Scientist: The target is a putative bacteriophage protein from the Terrabacteria group.

Target sequence: MADRPIPTIGRNVHFQTYGTPGGEFPSQTCAAIITHVYPDDEPDKGDMVDLKVIYRNGDSYKTFVNRADEPTPGCWNWPPRV

Starting nanobody, numbered sequentially along the chain: QVQLVQSGGGLVQAGGSLRLSCAASVRGSRIADMGWYRQAPGKQRELVADINYRGSTAYADSGKGRFTISRDNAKNTVYLQMNRLKPEDTAVYYCHADLVSRKAGNAWGQGTQVTVSS

Co-folded model of the target and the binder:
């Protein structure tokens, strides 16, 4: 049985930025904090949240952010364990 | 599924102002977050300002206090008012929008040059 952590408000996660369309500059991982969790009407793959995303030069407040199992531009993911 | 059309760039002297506009057309979905990014030659595209679905705004430090983002949800349009422009603000400015969707969907505008002369 492979359980995934349930997102809750206040959890620290990663958000993946959009890189340039031509690939000149890649997607980057940002720190983020879950600020809202949407009800899940489809298990696991659509865990949708709102985030406070923390950049080196400021913050942003993103809404309706989907989870991905792997780092994926425009999605959040659980940080890898180290 | 979303197209973004920008307007409002150009050449301005330092201390001047410009207003950028970006209109989105969407079929079958709603627009979540919108934002403005900029890219100077040889540099990474960086966030300038964004505004989320609920109207909350955020600004990069470089434009804080000088730039104002706003949106008109009826027109699916985002604006960036840039005041007290500096030569360092010279860049191509891009708007960006995310869709409310189970599949991640997003679009970039075509870019508009902003040039601030001293």
């Amino acid at each position: 049985m492979a359980d995934r952590p349930i997102p809750t408000i206040g959890r620290n996660v990663h958000f993946q930025t959009y890189g340039t369309p031509g690939g000149e500059f890649p997607s980057q991982t940002c720190a983020a904090i879950i600020t809202h969790v949407y009800p899940d009407d489809e298990p696991d793959k659509g865990d949708m949240v709102d985030l406070k995303v923390i950049y080196r030069n400021g913050d942003s407040y993103k809404t309706f952010v989907n989870r991905a199992d792997e780092p994926t531009p425009g999605c959040w993911n659980w940080p890898p364990r180290v | 599924q979303v197209q973004l059309v920008q307007s409002g760039g150009g050449l301005v002297q330092a201390g001047g102002s410009l207003r950028l506009s970006c209109a989105a057309s969407v079929r079958g979905s709603r627009i979540a977050d919108m934002g403005w990014y900029r890219q100077a030659p040889g540099k990474q595209r960086e966030l300038v300002a964004d505004i989320n679905y609920r109207g909350s705004t955020a600004y990069a430090d470089s434009g804080k206090g000088r730039f104002t983002i706003s949106r008109d949800n009826a027109k699916n349009t985002v604006y960036l008012q840039m005041n007290r422009l500096k030569p360092e603000d010279t860049a191509v400015y891009y708007c960006h929008a995310d869709l409310v969707s189970r599949k991640a969907g997003n679009a970039w505008g075509q870019g508009t040059q902003v040039t601030v002369s001293s």

Colleague: Every structure here is modelled, and every verdict on binding is a prediction from that modelled interface, not a measurement.

Scientist: The first trial puts glutamate in place of Asp98, in the binder's CDR3. What happens?

Colleague: Predicted affinity falls sharply. Asp98 rests against the target's Tyr18 and hydrogen-bonds to it, while the variant has no reliable pose. The charge is unchanged, so the extra length is the likely problem.

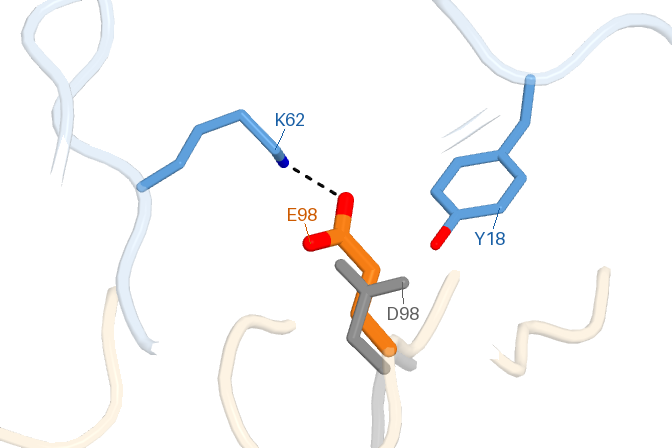
Glutamate in place of Asp98 near target Tyr18 and Lys62, with the old side chain gray, the new one orange and target residues blue. Throughout, dashed lines are the polar contacts of just the one model drawn; the text goes by what most predictions agree on, which may be fewer bonds.

Scientist: What about phenylalanine in place of Ala32, valine in place of Ala58 and leucine in place of Arg102?

Colleague: That is a much poorer predicted binder, with no dependable pose. Originally, Ala32 grazes target Thr63 and Phe64, Ala58 sits against target Ser60 and Tyr61, and Arg102 forms a salt bridge with target Glu42. Added bulk or lost charge could be responsible, but the substitutions can't be separated.

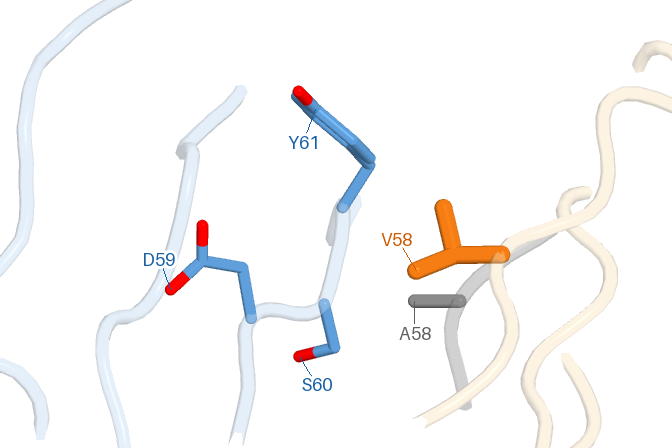
Valine in place of Ala58, with target Asp59, Ser60 and Tyr61.

Scientist: And lysine in place of Asp33, in CDR1?

Colleague: Predicted affinity falls steeply, and the pose becomes uncertain. Asp33 lies against target Lys62 and hydrogen-bonds to the backbone and side chain of target Thr63. Lysine cannot accept hydrogen bonds as aspartate does, and probably repels Lys62.

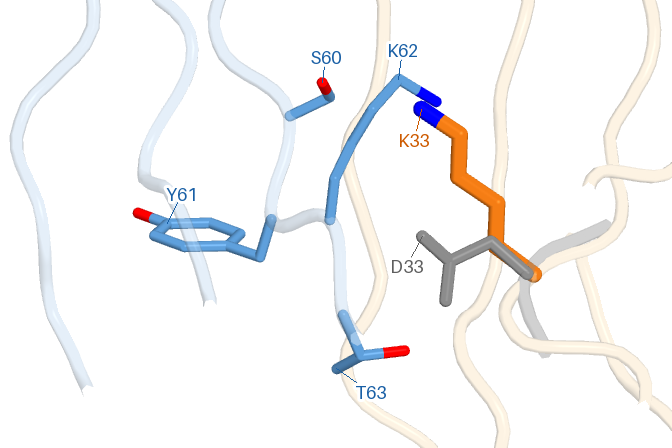
Lysine in place of Asp33, laid onto the earlier design's pose, with target Ser60, Tyr61, Lys62 and Thr63.

Scientist: How does tyrosine in place of Ala58, in CDR2, fare?

Colleague: Predicted affinity is about the same. The ring keeps the contact with target Ser60 and trades Tyr61 for Tyr55 and Gly58. Elsewhere, binder Ala32 gains contact with target Phe64 while binder Tyr53 loses Thr63, so gains and losses may cancel. The starting design stays.

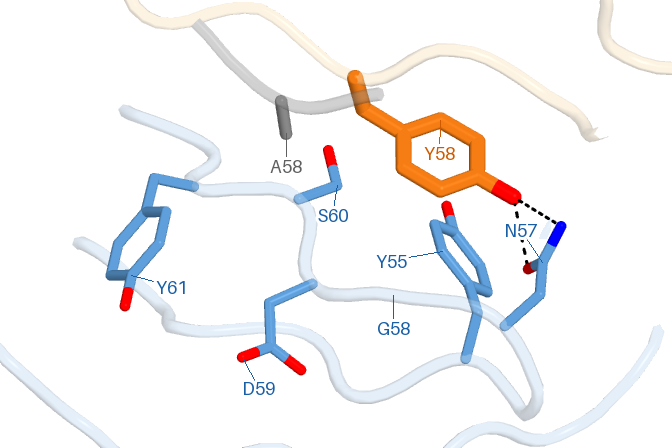
Tyrosine in place of Ala58, with target Tyr55 and Asn57 through Tyr61.

Scientist: Next is arginine in place of Tyr53, also in CDR2.

Colleague: It makes a far poorer predicted binder. Tyr53 lies against target Thr63 and Phe64, and with arginine no convincing pose emerges. A flexible, charged chain presumably covers that surface less well than a flat ring.

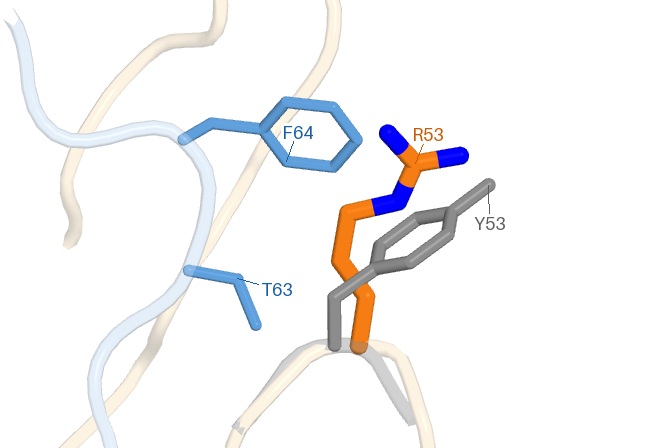
Arginine in place of Tyr53, with target Thr63 and Phe64.

Scientist: Suppose we combine glycine in place of Thr57, phenylalanine in place of Asp98 and tyrosine in place of Asn106?

Colleague: Predicted affinity falls, and the placement is unreliable. Thr57 only brushes target Tyr61, whereas Asp98 and Asn106 both meet target Tyr18. The new rings might crowd that tyrosine, and phenylalanine cannot keep aspartate's hydrogen bond, but no single cause is isolated.

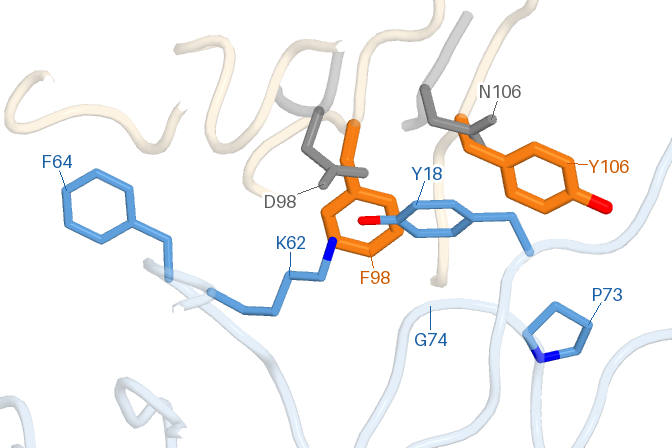
Phenylalanine in place of Asp98 and tyrosine in place of Asn106, with target Tyr18, Lys62, Phe64, Pro73 and Gly74.

Scientist: What does lysine in place of Ala58 do?

Colleague: It gives a poorer predicted binder. Alanine's contact with target Ser60 and Tyr61 gives way to glancing touches nearby. Despite some new contacts elsewhere, binder Asp33 loses its hydrogen bonds to target Thr63, and binder Leu47 leaves target Tyr55. Since tyrosine is tolerated, charge or flexibility seems a likelier cause than size.

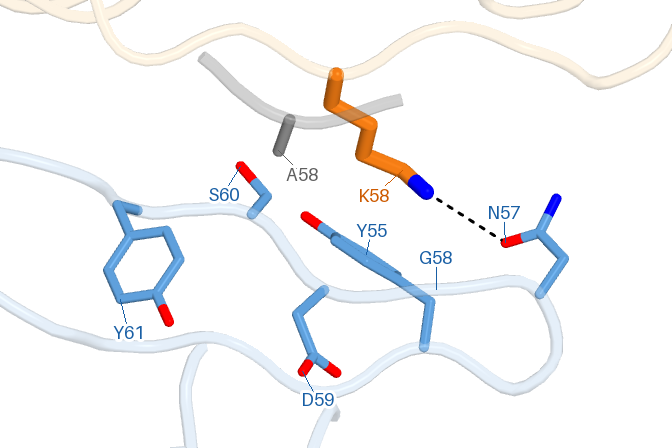
Lysine in place of Ala58, with target Tyr55 and Asn57 through Tyr61.

Scientist: And phenylalanine in place of Tyr59, in CDR2?

Colleague: Predicted affinity falls. Tyr59 skims target Asn57 and Gly58, phenylalanine makes no lasting contact, and binder Asp50 no longer nestles against target Ser60. The hydroxyl may help position this stretch of the binder, though such light contacts explain little.

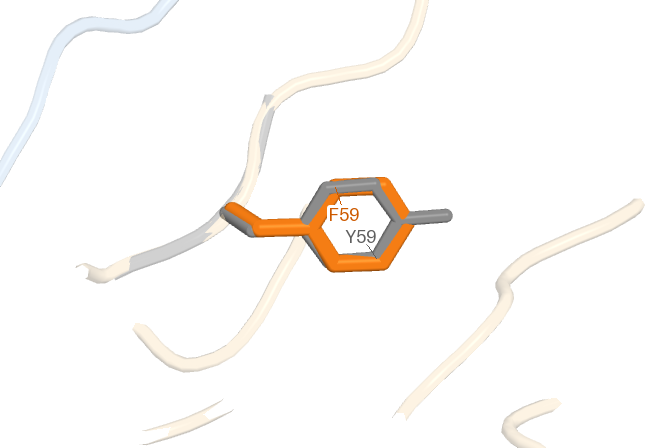
Phenylalanine in place of Tyr59, with no target residue close enough to be drawn.

Scientist: Now take serine in place of Ala32, lysine in place of Arg102 and glycine in place of Asn106.

Colleague: Together they make a poorer predicted binder. Ser32 settles against target Phe64, but Lys102 lacks arginine's salt bridge to target Glu42 and the backbone hydrogen bond to target Asn66. Gly106 gives up target Tyr18, and binder Tyr53 loses Thr63. Any of these losses could contribute.

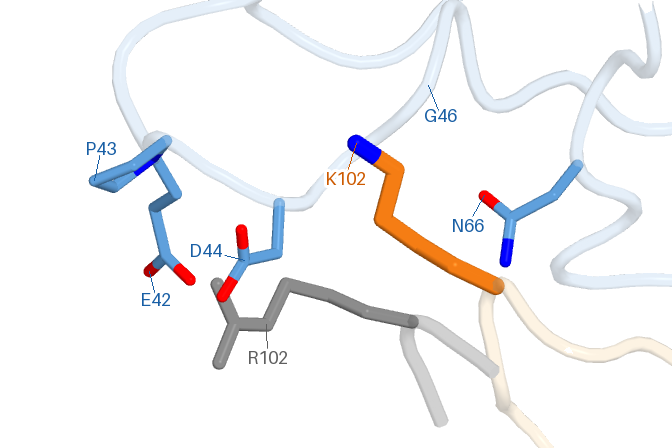
Lysine in place of Arg102, with target Glu42, Pro43, Asp44, Gly46 and Asn66.

Scientist: What about aspartate in place of Asn52, in CDR2?

Colleague: Predicted affinity falls a long way, with no trustworthy pose. Asn52 touches target Thr63 and hydrogen-bonds to the backbone of target Tyr61. Aspartate has nearly the same shape, so the likely trouble is losing a hydrogen-bond donor or adding charge to a binder face already carrying Asp33 and Asp50.

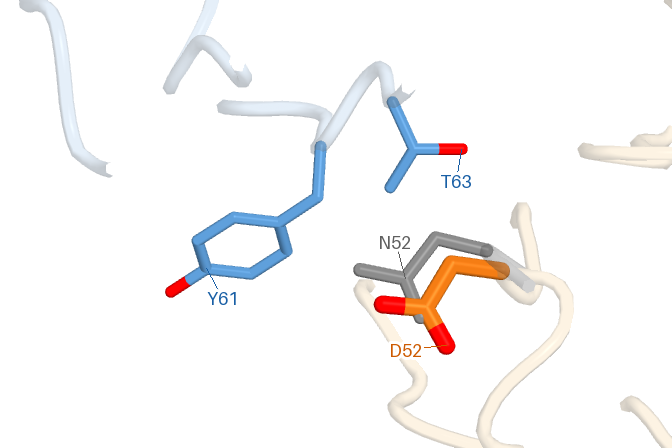
Aspartate in place of Asn52, with target Tyr61 and Thr63.

Scientist: And glutamate in place of Arg102, in CDR3?

Colleague: This is a poorer predicted binder. The salt bridge to target Glu42 and the backbone hydrogen bond to target Asn66 disappear, leaving a faint touch on Asn66. Binder Lys103 picks up target Arg67 and Cys75, apparently without compensating. A negative charge probably suits this acidic target loop badly.

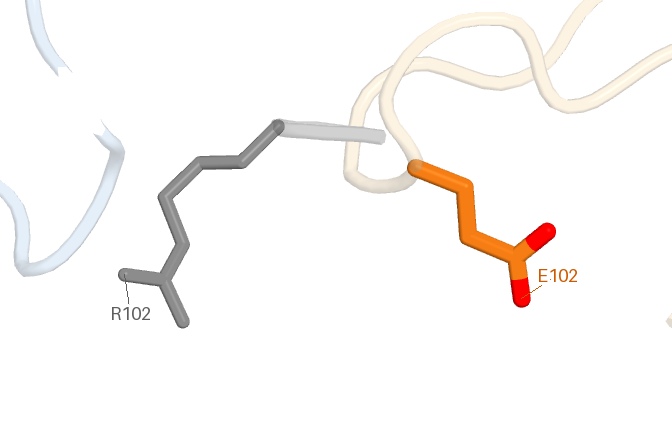
Glutamate in place of Arg102, with the old binder laid onto the new pose and no target residue close enough to be drawn.

Scientist: How about asparagine in place of Ala32, in CDR1?

Colleague: Predicted affinity rises. Where alanine hardly reaches the target, asparagine hydrogen-bonds to the backbone and side chain of Thr63 and leans on Phe64. Its short amide seems well matched to those polar groups. The framework shifts too, with binder Arg45 and Trp108 meeting target Phe25. This becomes the best design so far.

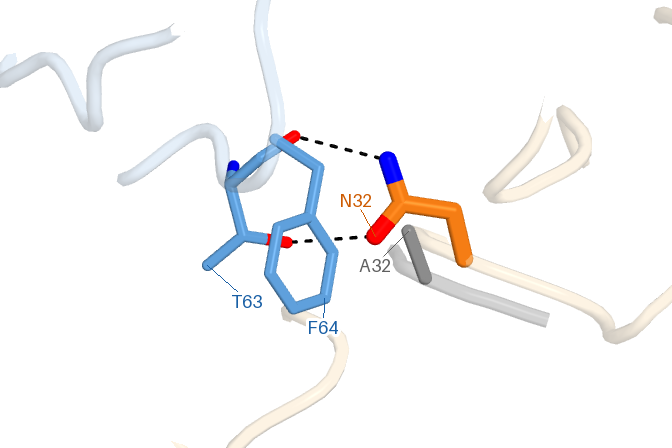
Asparagine in place of Ala32, with target Thr63 and Phe64.

Scientist: On that design, what does valine in place of Asn32 do?

Colleague: Predicted affinity falls. Valine keeps target Phe64 but cannot hydrogen-bond to Thr63 through its side chain, which suggests those bonds are what asparagine offers. Binder Asp98 gains a salt bridge with target Lys62, while binder Trp108 loses a hydrogen bond to the backbone of target Gly19. Asn32 stays.

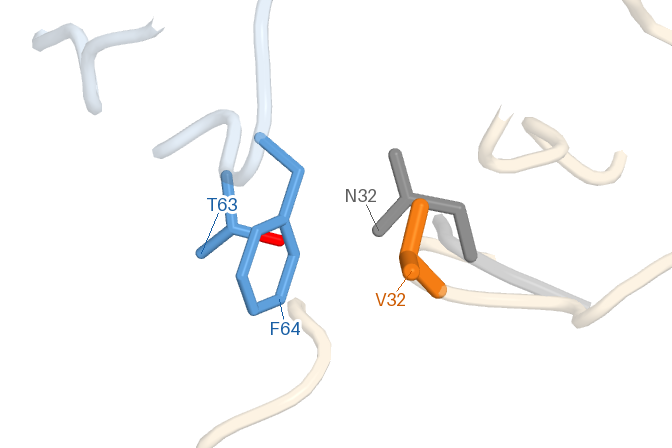
Valine in place of Asn32, with target Thr63 and Phe64.

Scientist: And leucine in place of Ser56, in CDR2?

Colleague: That makes a better predicted binder. Serine scarcely reaches target Tyr61, whereas leucine rests against it, plausibly burying nonpolar surface on the ring. Leu56 joins Asn32 in the best design so far.

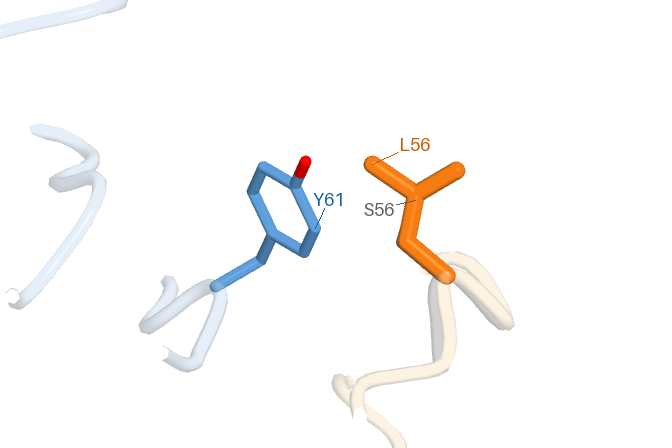
Leucine in place of Ser56, with target Tyr61.

Scientist: What about valine in place of Ile31, aspartate in place of Thr57 and lysine in place of Arg102?

Colleague: Predicted affinity rises, though the contacts don't show why. Neither residue at binder position 31 holds on to the target, and Asp57 only brushes target Tyr61, as threonine does. Arg102, which in the best design so far lies against target Lys45 with no salt bridge, becomes a lysine that grazes target Asn66. All are carried forward, with none credited individually.

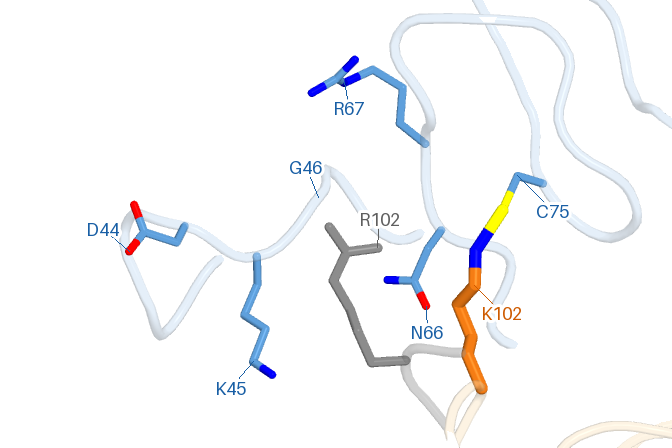
Lysine in place of Arg102, with target Asp44, Lys45, Gly46, Asn66, Arg67 and Cys75.

Scientist: Next come glutamine in place of Asp33, histidine in place of Tyr53 and methionine in place of Asn106.

Colleague: The result is a poorer predicted binder. Gln33 hydrogen-bonds to the backbone of target Tyr61 instead of Thr63, and has no charge to complement target Lys62. His53 keeps target Thr63 and Phe64 and adds a hydrogen bond to Thr63, while Met106 keeps target Tyr18 and adds Pro21. Binder Asp50, Asn52 and Arg54 each lose contact somewhere. Removing Asp33 is a plausible cause, but an unproven one.

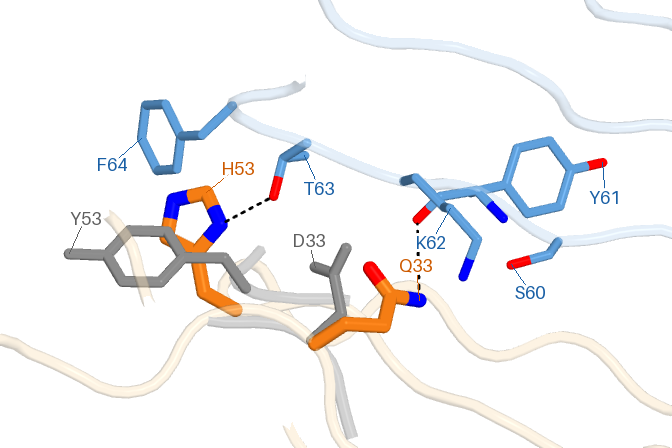
Glutamine in place of Asp33 and histidine in place of Tyr53, with target Ser60 through Phe64.

Scientist: And tyrosine in place of Asn52?

Colleague: Predicted affinity falls heavily, and no reliable pose is found. In the best design so far, Asn52 fits against target Tyr61 and Thr63, where a large ring probably lacks room. Taken with the aspartate trial, this suggests a need for something compact and neutral.

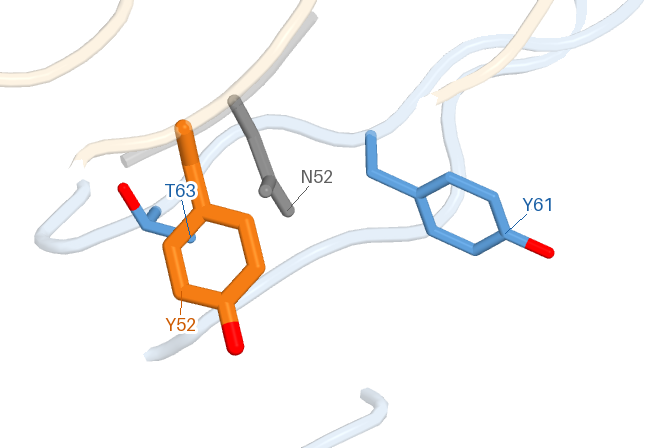
Tyrosine in place of Asn52, with target Tyr61 and Thr63.

Scientist: What happens with arginine in place of Asn32, tryptophan in place of Asp33 and isoleucine in place of Val100?

Colleague: That is a much poorer predicted binder, again without a settled pose. Asn32 and Asp33 both hydrogen-bond to target Thr63, and Val100 sits against target Phe64. Every replacement is larger, so crowding and lost hydrogen bonds are reasonable suspects, though the blame can't be divided.

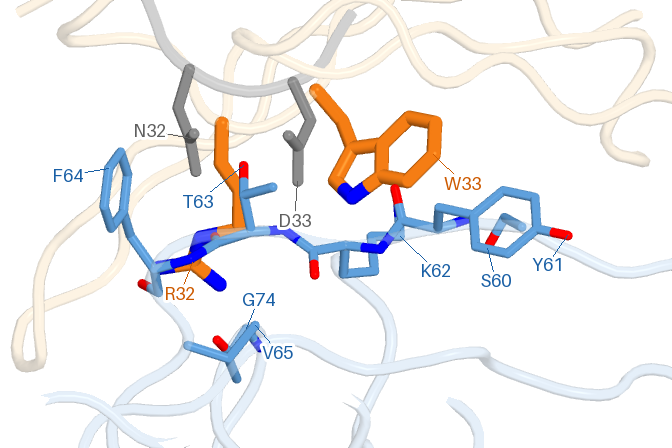
Arginine in place of Asn32 and tryptophan in place of Asp33, laid onto the earlier design's pose, with target Ser60 through Val65 and Gly74.

Scientist: And phenylalanine in place of Arg54, in CDR2?

Colleague: Predicted affinity is essentially unchanged. Arginine hydrogen-bonds to target Tyr38, forms a salt bridge with the target's Asp50 and touches Thr63. Phenylalanine drops the polar links but covers target Thr63 and Phe64, perhaps an even exchange. Arg54 is kept.

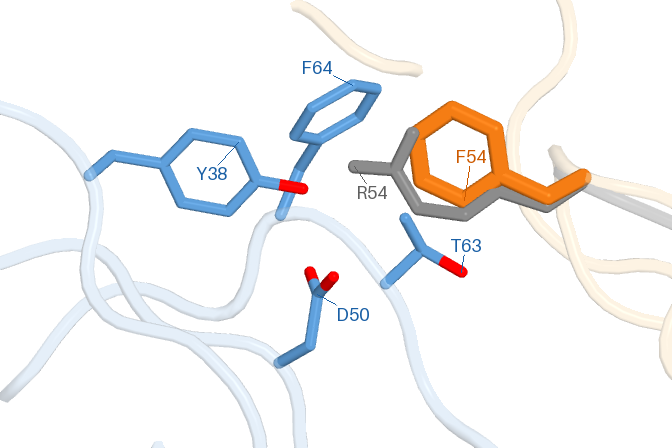
Phenylalanine in place of Arg54, with target Tyr38, Asp50, Thr63 and Phe64.

Scientist: Which design is best overall?

Colleague: The one carrying Val31, Asn32, Leu56, Asp57 and Lys102. It is a far better predicted binder than the start, with a confidently modelled interface.

Final sequence: QVQLVQSGGGLVQAGGSLRLSCAASVRGSRVNDMGWYRQAPGKQRELVADINYRGLDAYADSGKGRFTISRDNAKNTVYLQMNRLKPEDTAVYYCHADLVSKKAGNAWGQGTQVTVSS

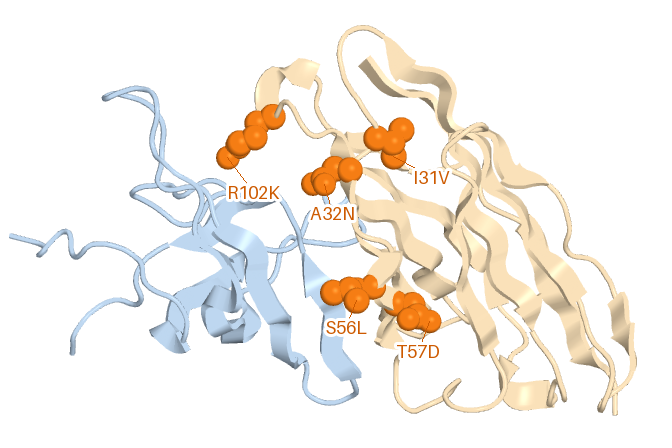
The whole final complex, with the target pale blue, the binder pale orange and side chains that differ from the start as orange spheres.

Scientist: So what does this target want from a binder?

Colleague: The predictions favor close complementarity along the target's Ser60 to Phe64. Short polar side chains, the binder's Asn32 and Asp33, hydrogen-bond to target Thr63, and the binder's Asp50 engages target Ser60 and Lys62. Binder position 52 suits a compact, neutral amide. Target Tyr61 favors nonpolar cover from Leu56, and target Phe64 is met by the binder's Tyr53 ring and Val100.

Target Tyr18 favors the short Asp98, supported by binder His96 and Asn106. The framework also contributes, with Tyr37, Arg45 and Trp108 against target Phe25 and Leu47 against target Tyr55, although those positions go untested. Binder position 54 accepts arginine or phenylalanine, and 58 alanine or tyrosine.

On the binder, the predictions argue against positive charge at 33, 53 or 58, negative charge at 52 or 102, a large ring at 52, lengthening Asp98, removing the hydroxyl of Tyr59, and giving up the hydrogen bonds to target Thr63.